# Reading a nanobody interface on a NifB/NifX protein

A leucine sits in a surface loop of our target, a cyanobacterial molybdenum-iron cluster-binding protein of the NifB/NifX family. Together with a neighbouring strand and an acidic stretch of helix, it forms the site our nanobody faces. Every structure and binding effect here is computed by a predictive model, not measured.

The target, possibly one domain of the protein: MKIAVPVASNEGLNALLGDSFGRSDYFAIIELENTSLEFIANPARQENSGAGIKAVQAVAEAGVEAIVVPRLGAKAIAALKDAGITAFECSGTHLERAIEAFRAGELSEFSPEGCGHKH

The starting nanobody, numbered sequentially rather than by an antibody scheme: QVQLQESGGGLVQAGGSLRLSCAASGRNVLVKHIGWFRQAPGKEREFVATVDVNDGDTVYADFVKGRFTLSRDNAKNMVYLQMNSLKPEDTAVYYCGAAFSLKSWMSVNHVAYWGQGTQVTVSS

Modelled complex:
């Protein structure tokens, strides 16, 4: 299973999680079965608009099945769902802790409706 | 977690020698490689040498050309870089790095743990 985590730097497992999915400088790509780690530059970080959708395309092309992010907008949630990518919420920590929390099943999935919804 | 602490940097004349040390502490049985990278001012961090912690196999960057020798002391969890025939272009901050896999371990993008770095300055 391959997951992506937006991070502020490519400086190893102590990297802090990025503020958002679309505007972080890097993604950490982790293959959970063999513990492979690779940082890639986020191609969407330079976009003035549509950064979330570009970021979805990038992680989908990398073969990612889940993402672990602190924040996610409704458009990005919908695009990830259409790509078959599950999004989990994690904030206020570094990369190694985020991976451990994901493996332990401690993270909540993002709502399909995004934030601010009411029925 | 793994923590890495470099030492042994300093100022040396061209043609001289230095020995860098990297002390590894903490637990992570998935670490398979410990090695050295360097970063000169205004340049990207680049691979120097690494050793497999299990079998002791070493890999060196081409620019080393037998001038540097990497060794280890498993009892002390130490990795050493003996640098001989130093040149001014070897001036850099030297970083110890630890990685889980061999795929592209000459790349900084596969390193899981870094040390703080130690400065090596070679004067002409």
């Amino acid at each position: 299973m391959k997951i992506a985590v937006p991070v502020a730097s490519n400086e190893g497992l102590n990297a802090l999680l990025g503020d958002s999915f679309g505007r972080s400088d890097y993604f950490a790509i982790i293959e959970l079965e063999n513990t492979s780690l690779e940082f890639i530059a986020n191609p969407a970080r330079q976009e003035n608009s549509g950064a979330g959708i570009k970021a979805v395309q990038a992680v989908a092309e990398a073969g990612v099945e889940a993402i672990v992010v602190p924040r996610l907008g409704a458009k990005a949630i919908a695009a990830l769902k259409d790509a078959g990518i599950t999004a989990f919420e994690c904030s206020g920590t570094h990369l190694e802790r985020a991976i451990e929390a994901f493996r332990a099943g401690e993270l909540s999935e993002f709502s399909p409706e995004g934030c601010g919804h009411k029925h | 977690q793994v923590q890495l602490q470099e030492s042994g940097g300093g100022l040396v004349q061209a043609g001289g020698s230095l020995r860098l040390s990297c002390a590894a502490s903490g637990r992570n049985v998935l670490v398979k490689h410990i090695g050295w990278f360097r970063q000169a001012p205004g340049k990207e961090r680049e691979f120097v040498a690494t050793v497999d912690v299990n079998d002791g196999d070493t890999v060196y960057a081409d620019f080393v050309k037998g001038r540097f020798t990497l060794s280890r002391d498993n009892a002390k969890n130490m990795v050493y870089l003996q640098m001989n025939s130093l040149k001014p272009e070897d001036t850099a901050v030297y970083y110890c790095g630890a990685a889980f896999s061999l795929k592209s371990w000459m790349s900084v993008n596969h390193v899981a743990y870094w040390g703080q770095g130690t400065q090596v300055t070679v004067s002409s």

That leucine is target L13, and the nanobody's CDR3 meets it with F100, A112 and Y113. Y113 also hydrogen-bonds to target E96 in the helix. Along the target's strand, binder L30 and F100 rest against T35, H110 against E38, and N109 against F39. Framework W114 lies on target E11. This design begins as the current lead.

## L30→I + S101→P + V108→N + N109→H

Once these substitutions are introduced, the nanobody becomes a weaker predicted binder, with no reliable pose. Binder N109 had hydrogen-bonded to target N10 and paired backbones with F39. Histidine may fit poorly there, or proline may distort CDR3, but we cannot separate the causes.

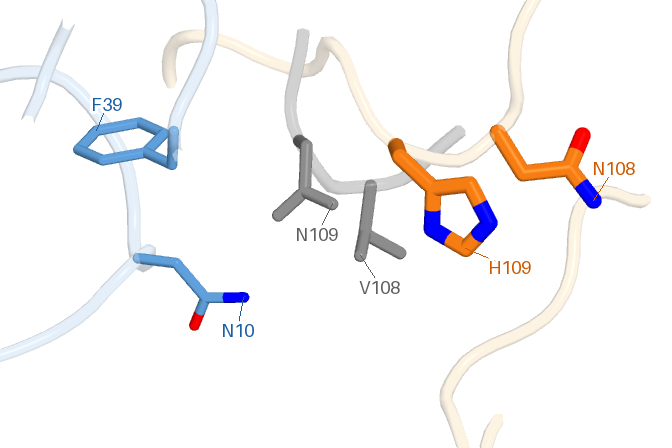
N109→H and V108→N are overlaid on the earlier pose near N10 and F39, with old side chains gray, new ones orange and target residues blue. These views use one predicted model apiece and draw its polar contacts as dashes; the description keeps to bonds found in a majority of the models.

## L30→I + S101→I + H110→N + Y113→R

With this set in place, the model suggests poorer binding and cannot place the nanobody confidently. Binder H110 had covered target E38, while Y113 spanned L13 and E96. Arginine could complement the glutamate, but may replace the ring poorly against leucine.

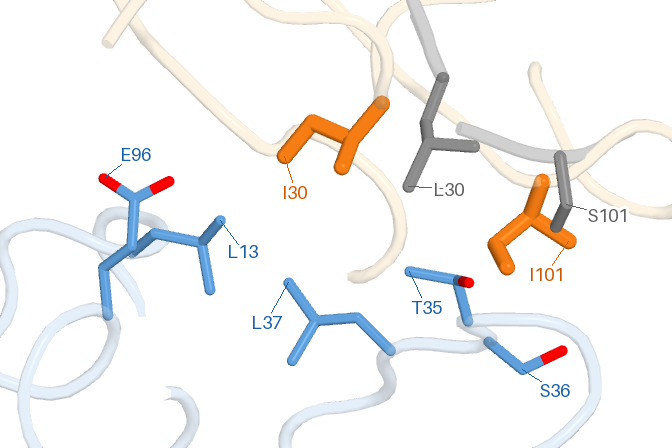
L30→I and S101→I are overlaid on the earlier pose near target L13, T35, S36, L37 and E96.

## V29→E + F100→L + K103→D + S104→R

Here the predicted direction of binding is upward, and this mutant becomes the current lead. Binder L100 keeps target T35 but gives up the phenylalanine's contact with L13. E29 in CDR1 and D103 and R104 in CDR3 make no steady target contact, so their contacts leave the gain unexplained.

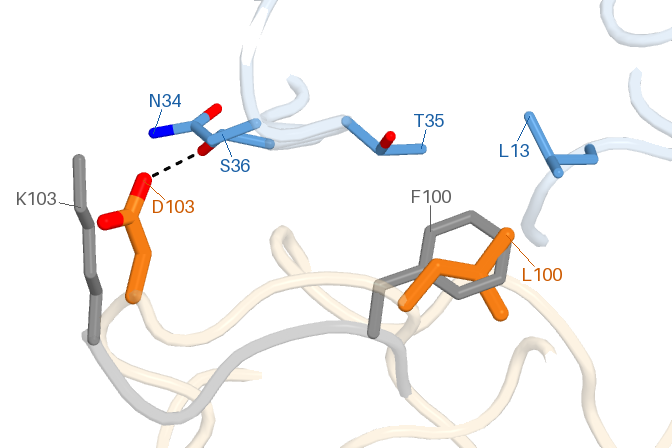
F100→L and K103→D are shown with target L13, N34, T35 and S36.

## H110→S

When serine goes in, the predicted complex is weaker and its pose uncertain. In the current lead, binder H110 lies against target E38 and hydrogen-bonds to the backbone of L37. The short serine presumably leaves that stretch of strand uncovered.

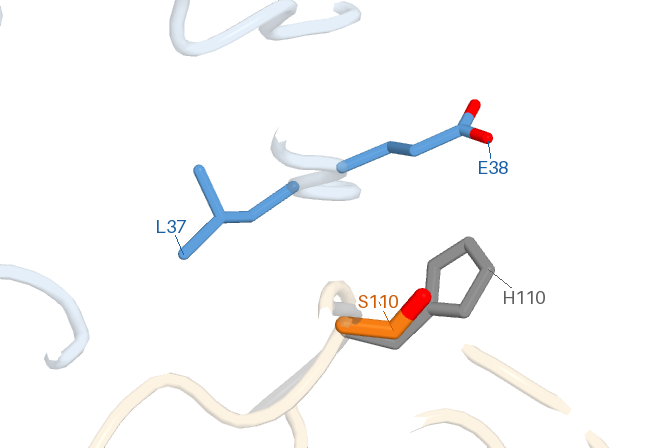
H110→S is shown beside target L37 and E38.

## S101→G + A112→P

Once this pair is introduced, we expect a weaker binder. P112 preserves the backbone hydrogen bond and packing with target L13. However, G101 loses the serine's contact with target S36, and binder Y113 no longer packs against E96. Either loss could matter.

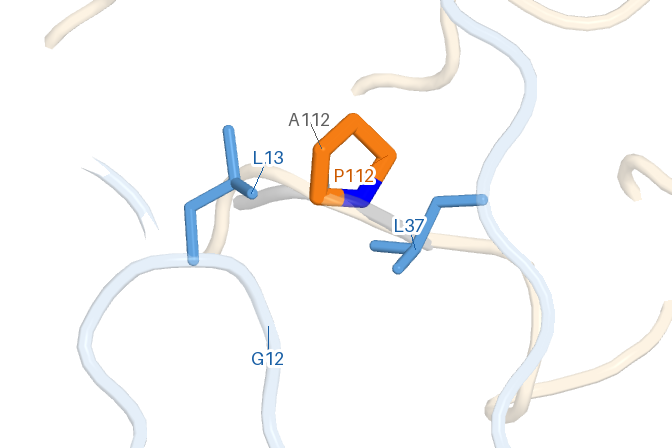
A112→P is shown beside target G12, L13 and L37.

## Y113→H

With histidine here, the nanobody plausibly binds worse, and the model offers no dependable pose. This lone substitution tells us about the tyrosine itself. A shorter, more polar ring probably cannot both cover target L13 and reach E96.

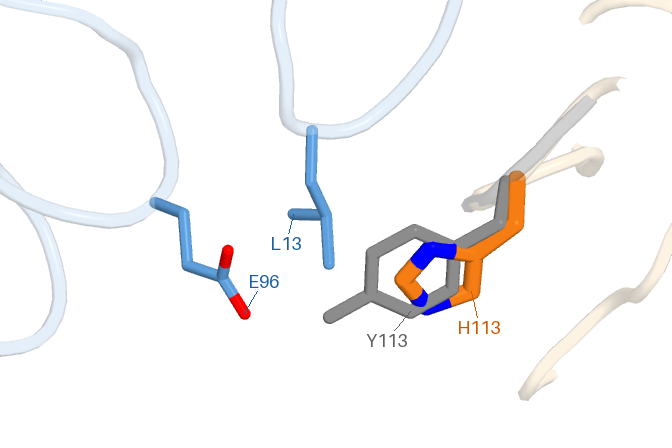
Y113→H is shown with target L13 and E96.

## L100→V + V108→I + H110→Y + Y113→R

Predicted binding moves sharply downward, and the pose is unresolved. Binder residues that met target T35, L37, E38, L13 and E96 all change together. Losing Y113 is a reasonable suspect, though this mutant cannot isolate it.

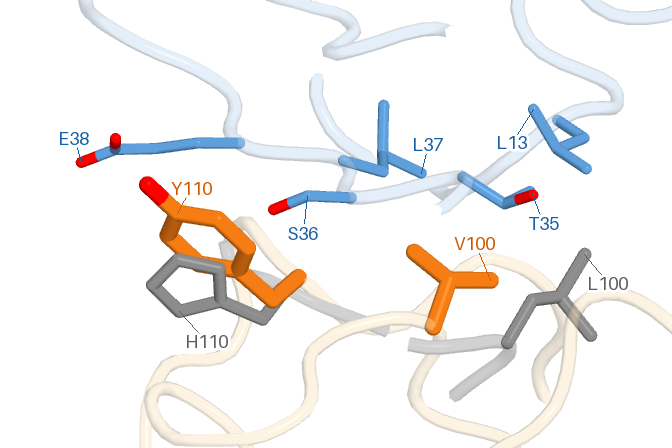
H110→Y and L100→V are overlaid on the earlier pose near target L13 and T35 through E38.

## S101→T + N109→I

When these go in, the modelled complex is far weaker, without a trustworthy pose. Isoleucine lacks the amide that lets binder N109 hydrogen-bond to target N10. Threonine also adds a branch where S101 fits against target S36, so both may contribute.

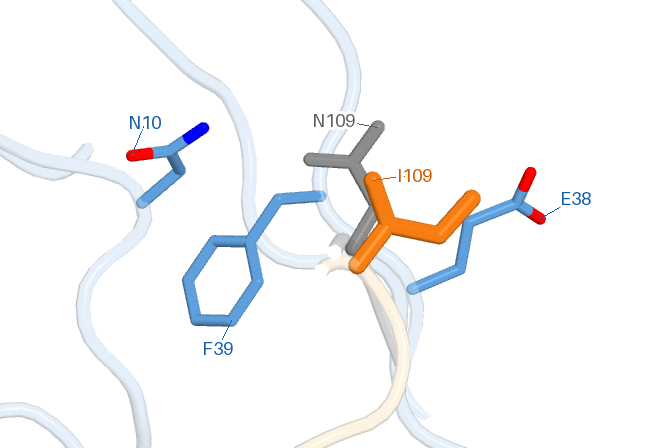
N109→I is shown with target N10, E38 and F39.

## W105→V + H110→S

Once both are introduced, the nanobody becomes a tighter predicted binder, and we carry it forward as the current lead. Neither residue at binder position 105 holds the target steadily, and S110 only grazes target L37. But binder R104 now engages the strand, hydrogen-bonding to S36 and the L37 backbone and forming a salt bridge with E38.

Remember that H110→S alone lowered the prediction, so W105→V makes the difference in this background. Perhaps removing the bulky tryptophan lets arginine take over the histidine's place on the strand.

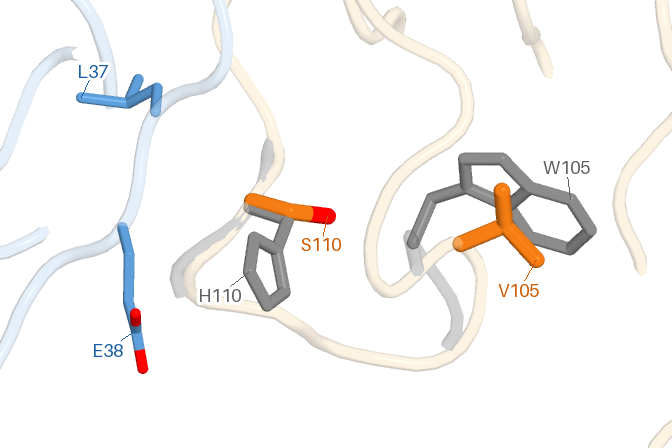
H110→S and W105→V are shown with target L37 and E38.

## R104→W

With tryptophan in place, binding looks far worse in the model, which settles on no clear pose. Binder R104 had offered reach, positive charge and hydrogen-bond donors to target S36, L37 and E38. A rigid, neutral ring probably cannot supply that combination.

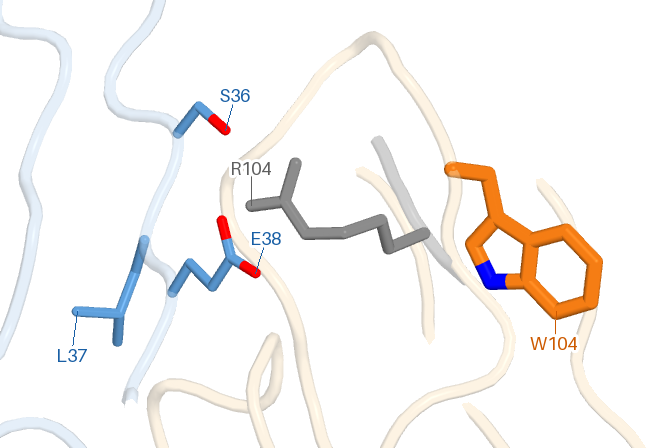
R104→W is overlaid on the earlier pose beside target S36, L37 and E38.

## L100→I + Y113→F

The computed direction is steeply downward, with the pose in doubt. These look like conservative substitutions, yet phenylalanine lacks the hydroxyl that suits target E96, and isoleucine moves the branch point beside target T35. We cannot apportion the loss between them.

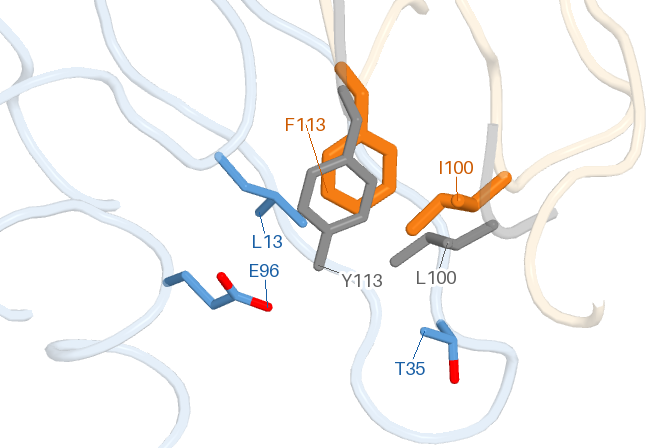
L100→I and Y113→F are shown with target L13, T35 and E96.

## L100→F + S101→T + R104→M + S110→K

When this group is introduced, the predicted complex is weaker. Binder F100 regains target L13, K110 lies against E38, and new contacts appear from V2 and CDR1. But M104 only brushes the strand, T101 and D103 lose their contacts with target S36, and N109 loses its N10 hydrogen bond and F39 packing. The new contacts apparently do not compensate.

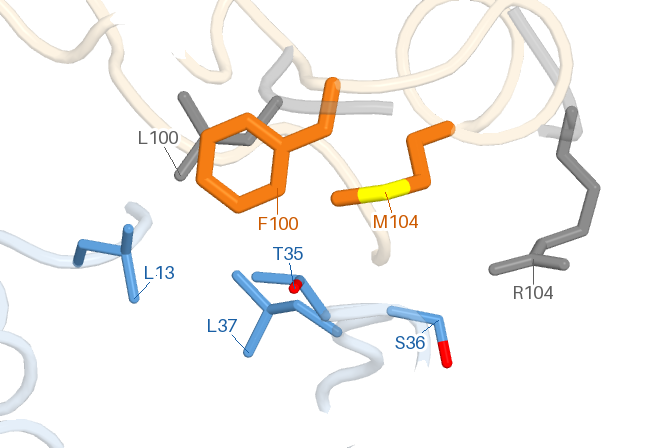
R104→M and L100→F are shown near target L13, T35, S36 and L37, with the old binder overlaid on the new pose.

## A112→Y + Y113→K

Once these are introduced, we expect a much weaker binder, and no convincing pose emerges. Binder A112 had nestled against target L13, backbone to backbone. Tyrosine may crowd that approach, while lysine removes the neighbouring ring that covered L13 and E96.

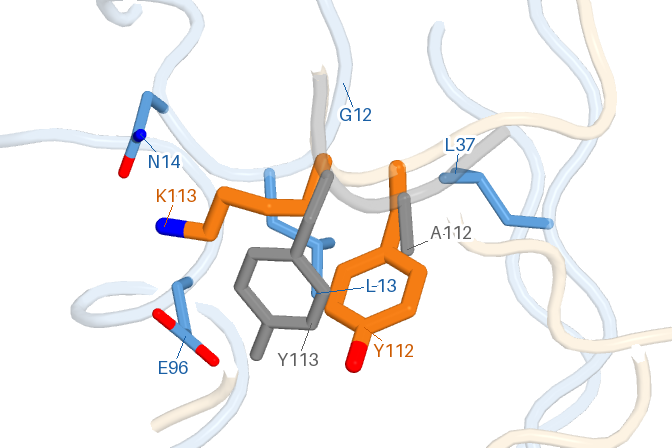
A112→Y and Y113→K are overlaid on the earlier pose near target G12, L13, N14, L37 and E96.

## A99→F

With phenylalanine here, the model suggests better binding, and this mutant becomes the current lead. Position 99 in CDR3 has no steady target contact before or after. Instead, the backbone of binder Q1 gains a hydrogen bond to target E96, and D103 hydrogen-bonds to N34 and packs against S36. The ring may act indirectly, by supporting the loop.

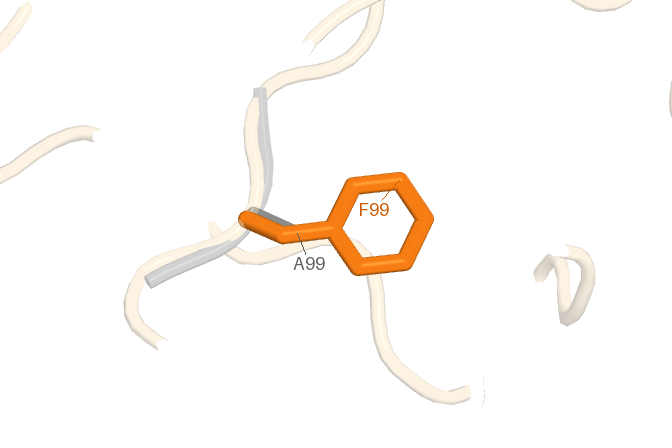
A99→F is shown, with no target residue close enough to draw.

## S101→R + R104→E + N109→K + A112→S

Predicted binding goes strongly downward, with no reliable placement. Glutamate at binder position 104 would be expected to repel target E38. The residues facing target S36, N10 and L13 change too, so charge reversal is only one candidate explanation.

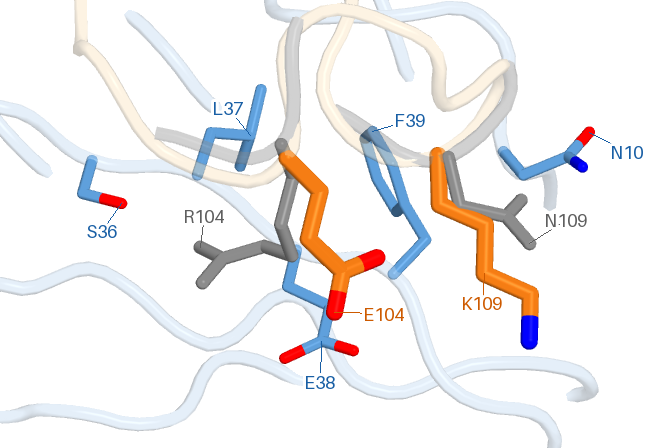
R104→E and N109→K are overlaid on the earlier pose near target N10 and S36 through F39.

## D57→S

When serine replaces this aspartate, the predicted complex is essentially no different, and we keep the current lead. Neither residue at this CDR2 position makes steady contact with the target, which fits the outcome.

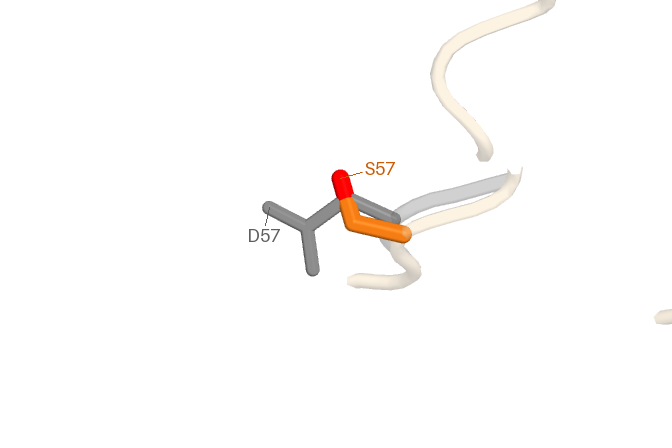
D57→S is shown, with no target residue within drawing range.

## L30→S

Once serine is introduced, the nanobody becomes a weaker predicted binder. L30 in CDR1 no longer has a steady target contact, nor does serine gain one. Yet binder Q1 loses its hydrogen bonds to target E96 and E100, and R104 its bond to the L37 backbone. The leucine may help position those residues.

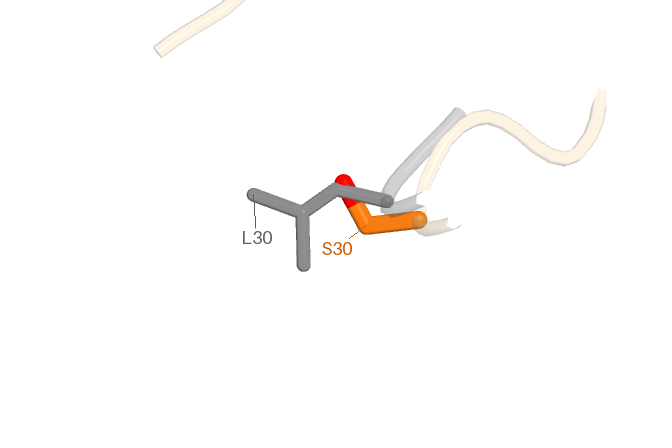
L30→S is shown, with no target residue near enough to include.

## What this target asks of a binder

The best design overall carries V29→E + A99→F + F100→L + K103→D + S104→R + W105→V + H110→S. It is predicted to bind far better than the start, with a confidently modelled interface.

Its sequence: QVQLQESGGGLVQAGGSLRLSCAASGRNELVKHIGWFRQAPGKEREFVATVDVNDGDTVYADFVKGRFTLSRDNAKNMVYLQMNSLKPEDTAVYYCGAFLSLDRVMSVNSVAYWGQGTQVTVSS

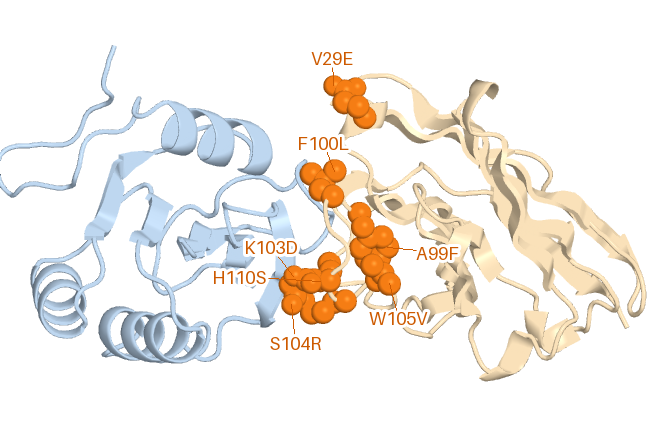
The whole final complex shows the target in pale blue, the binder in pale orange and the substituted side chains as orange spheres.

The predictions favor a CDR3 that follows the target's strand with polar side chains. The clearest preferences are arginine at 104, long and positive against target S36, L37 and E38, and tyrosine at 113, covering L13 while hydrogen-bonding to E96.

With less certainty, they favor leucine at 100 against target T35, a small serine at 101 against S36, aspartate at 103 for N34 and S36, asparagine at 109 for N10 and F39, and a compact alanine at 112 against L13. Serine at 110, bonded to the L37 backbone, is favored only alongside valine at 105. From the framework, Q1 meets target E96 and E100, and W114 meets E11.

The predictions argue against replacing R104, Y113 or N109, although N109 never changes alone. They also warn against dismissing residues that lack steady target contact: the hydrophobic L30 and F99 both appear to support the ones that make it.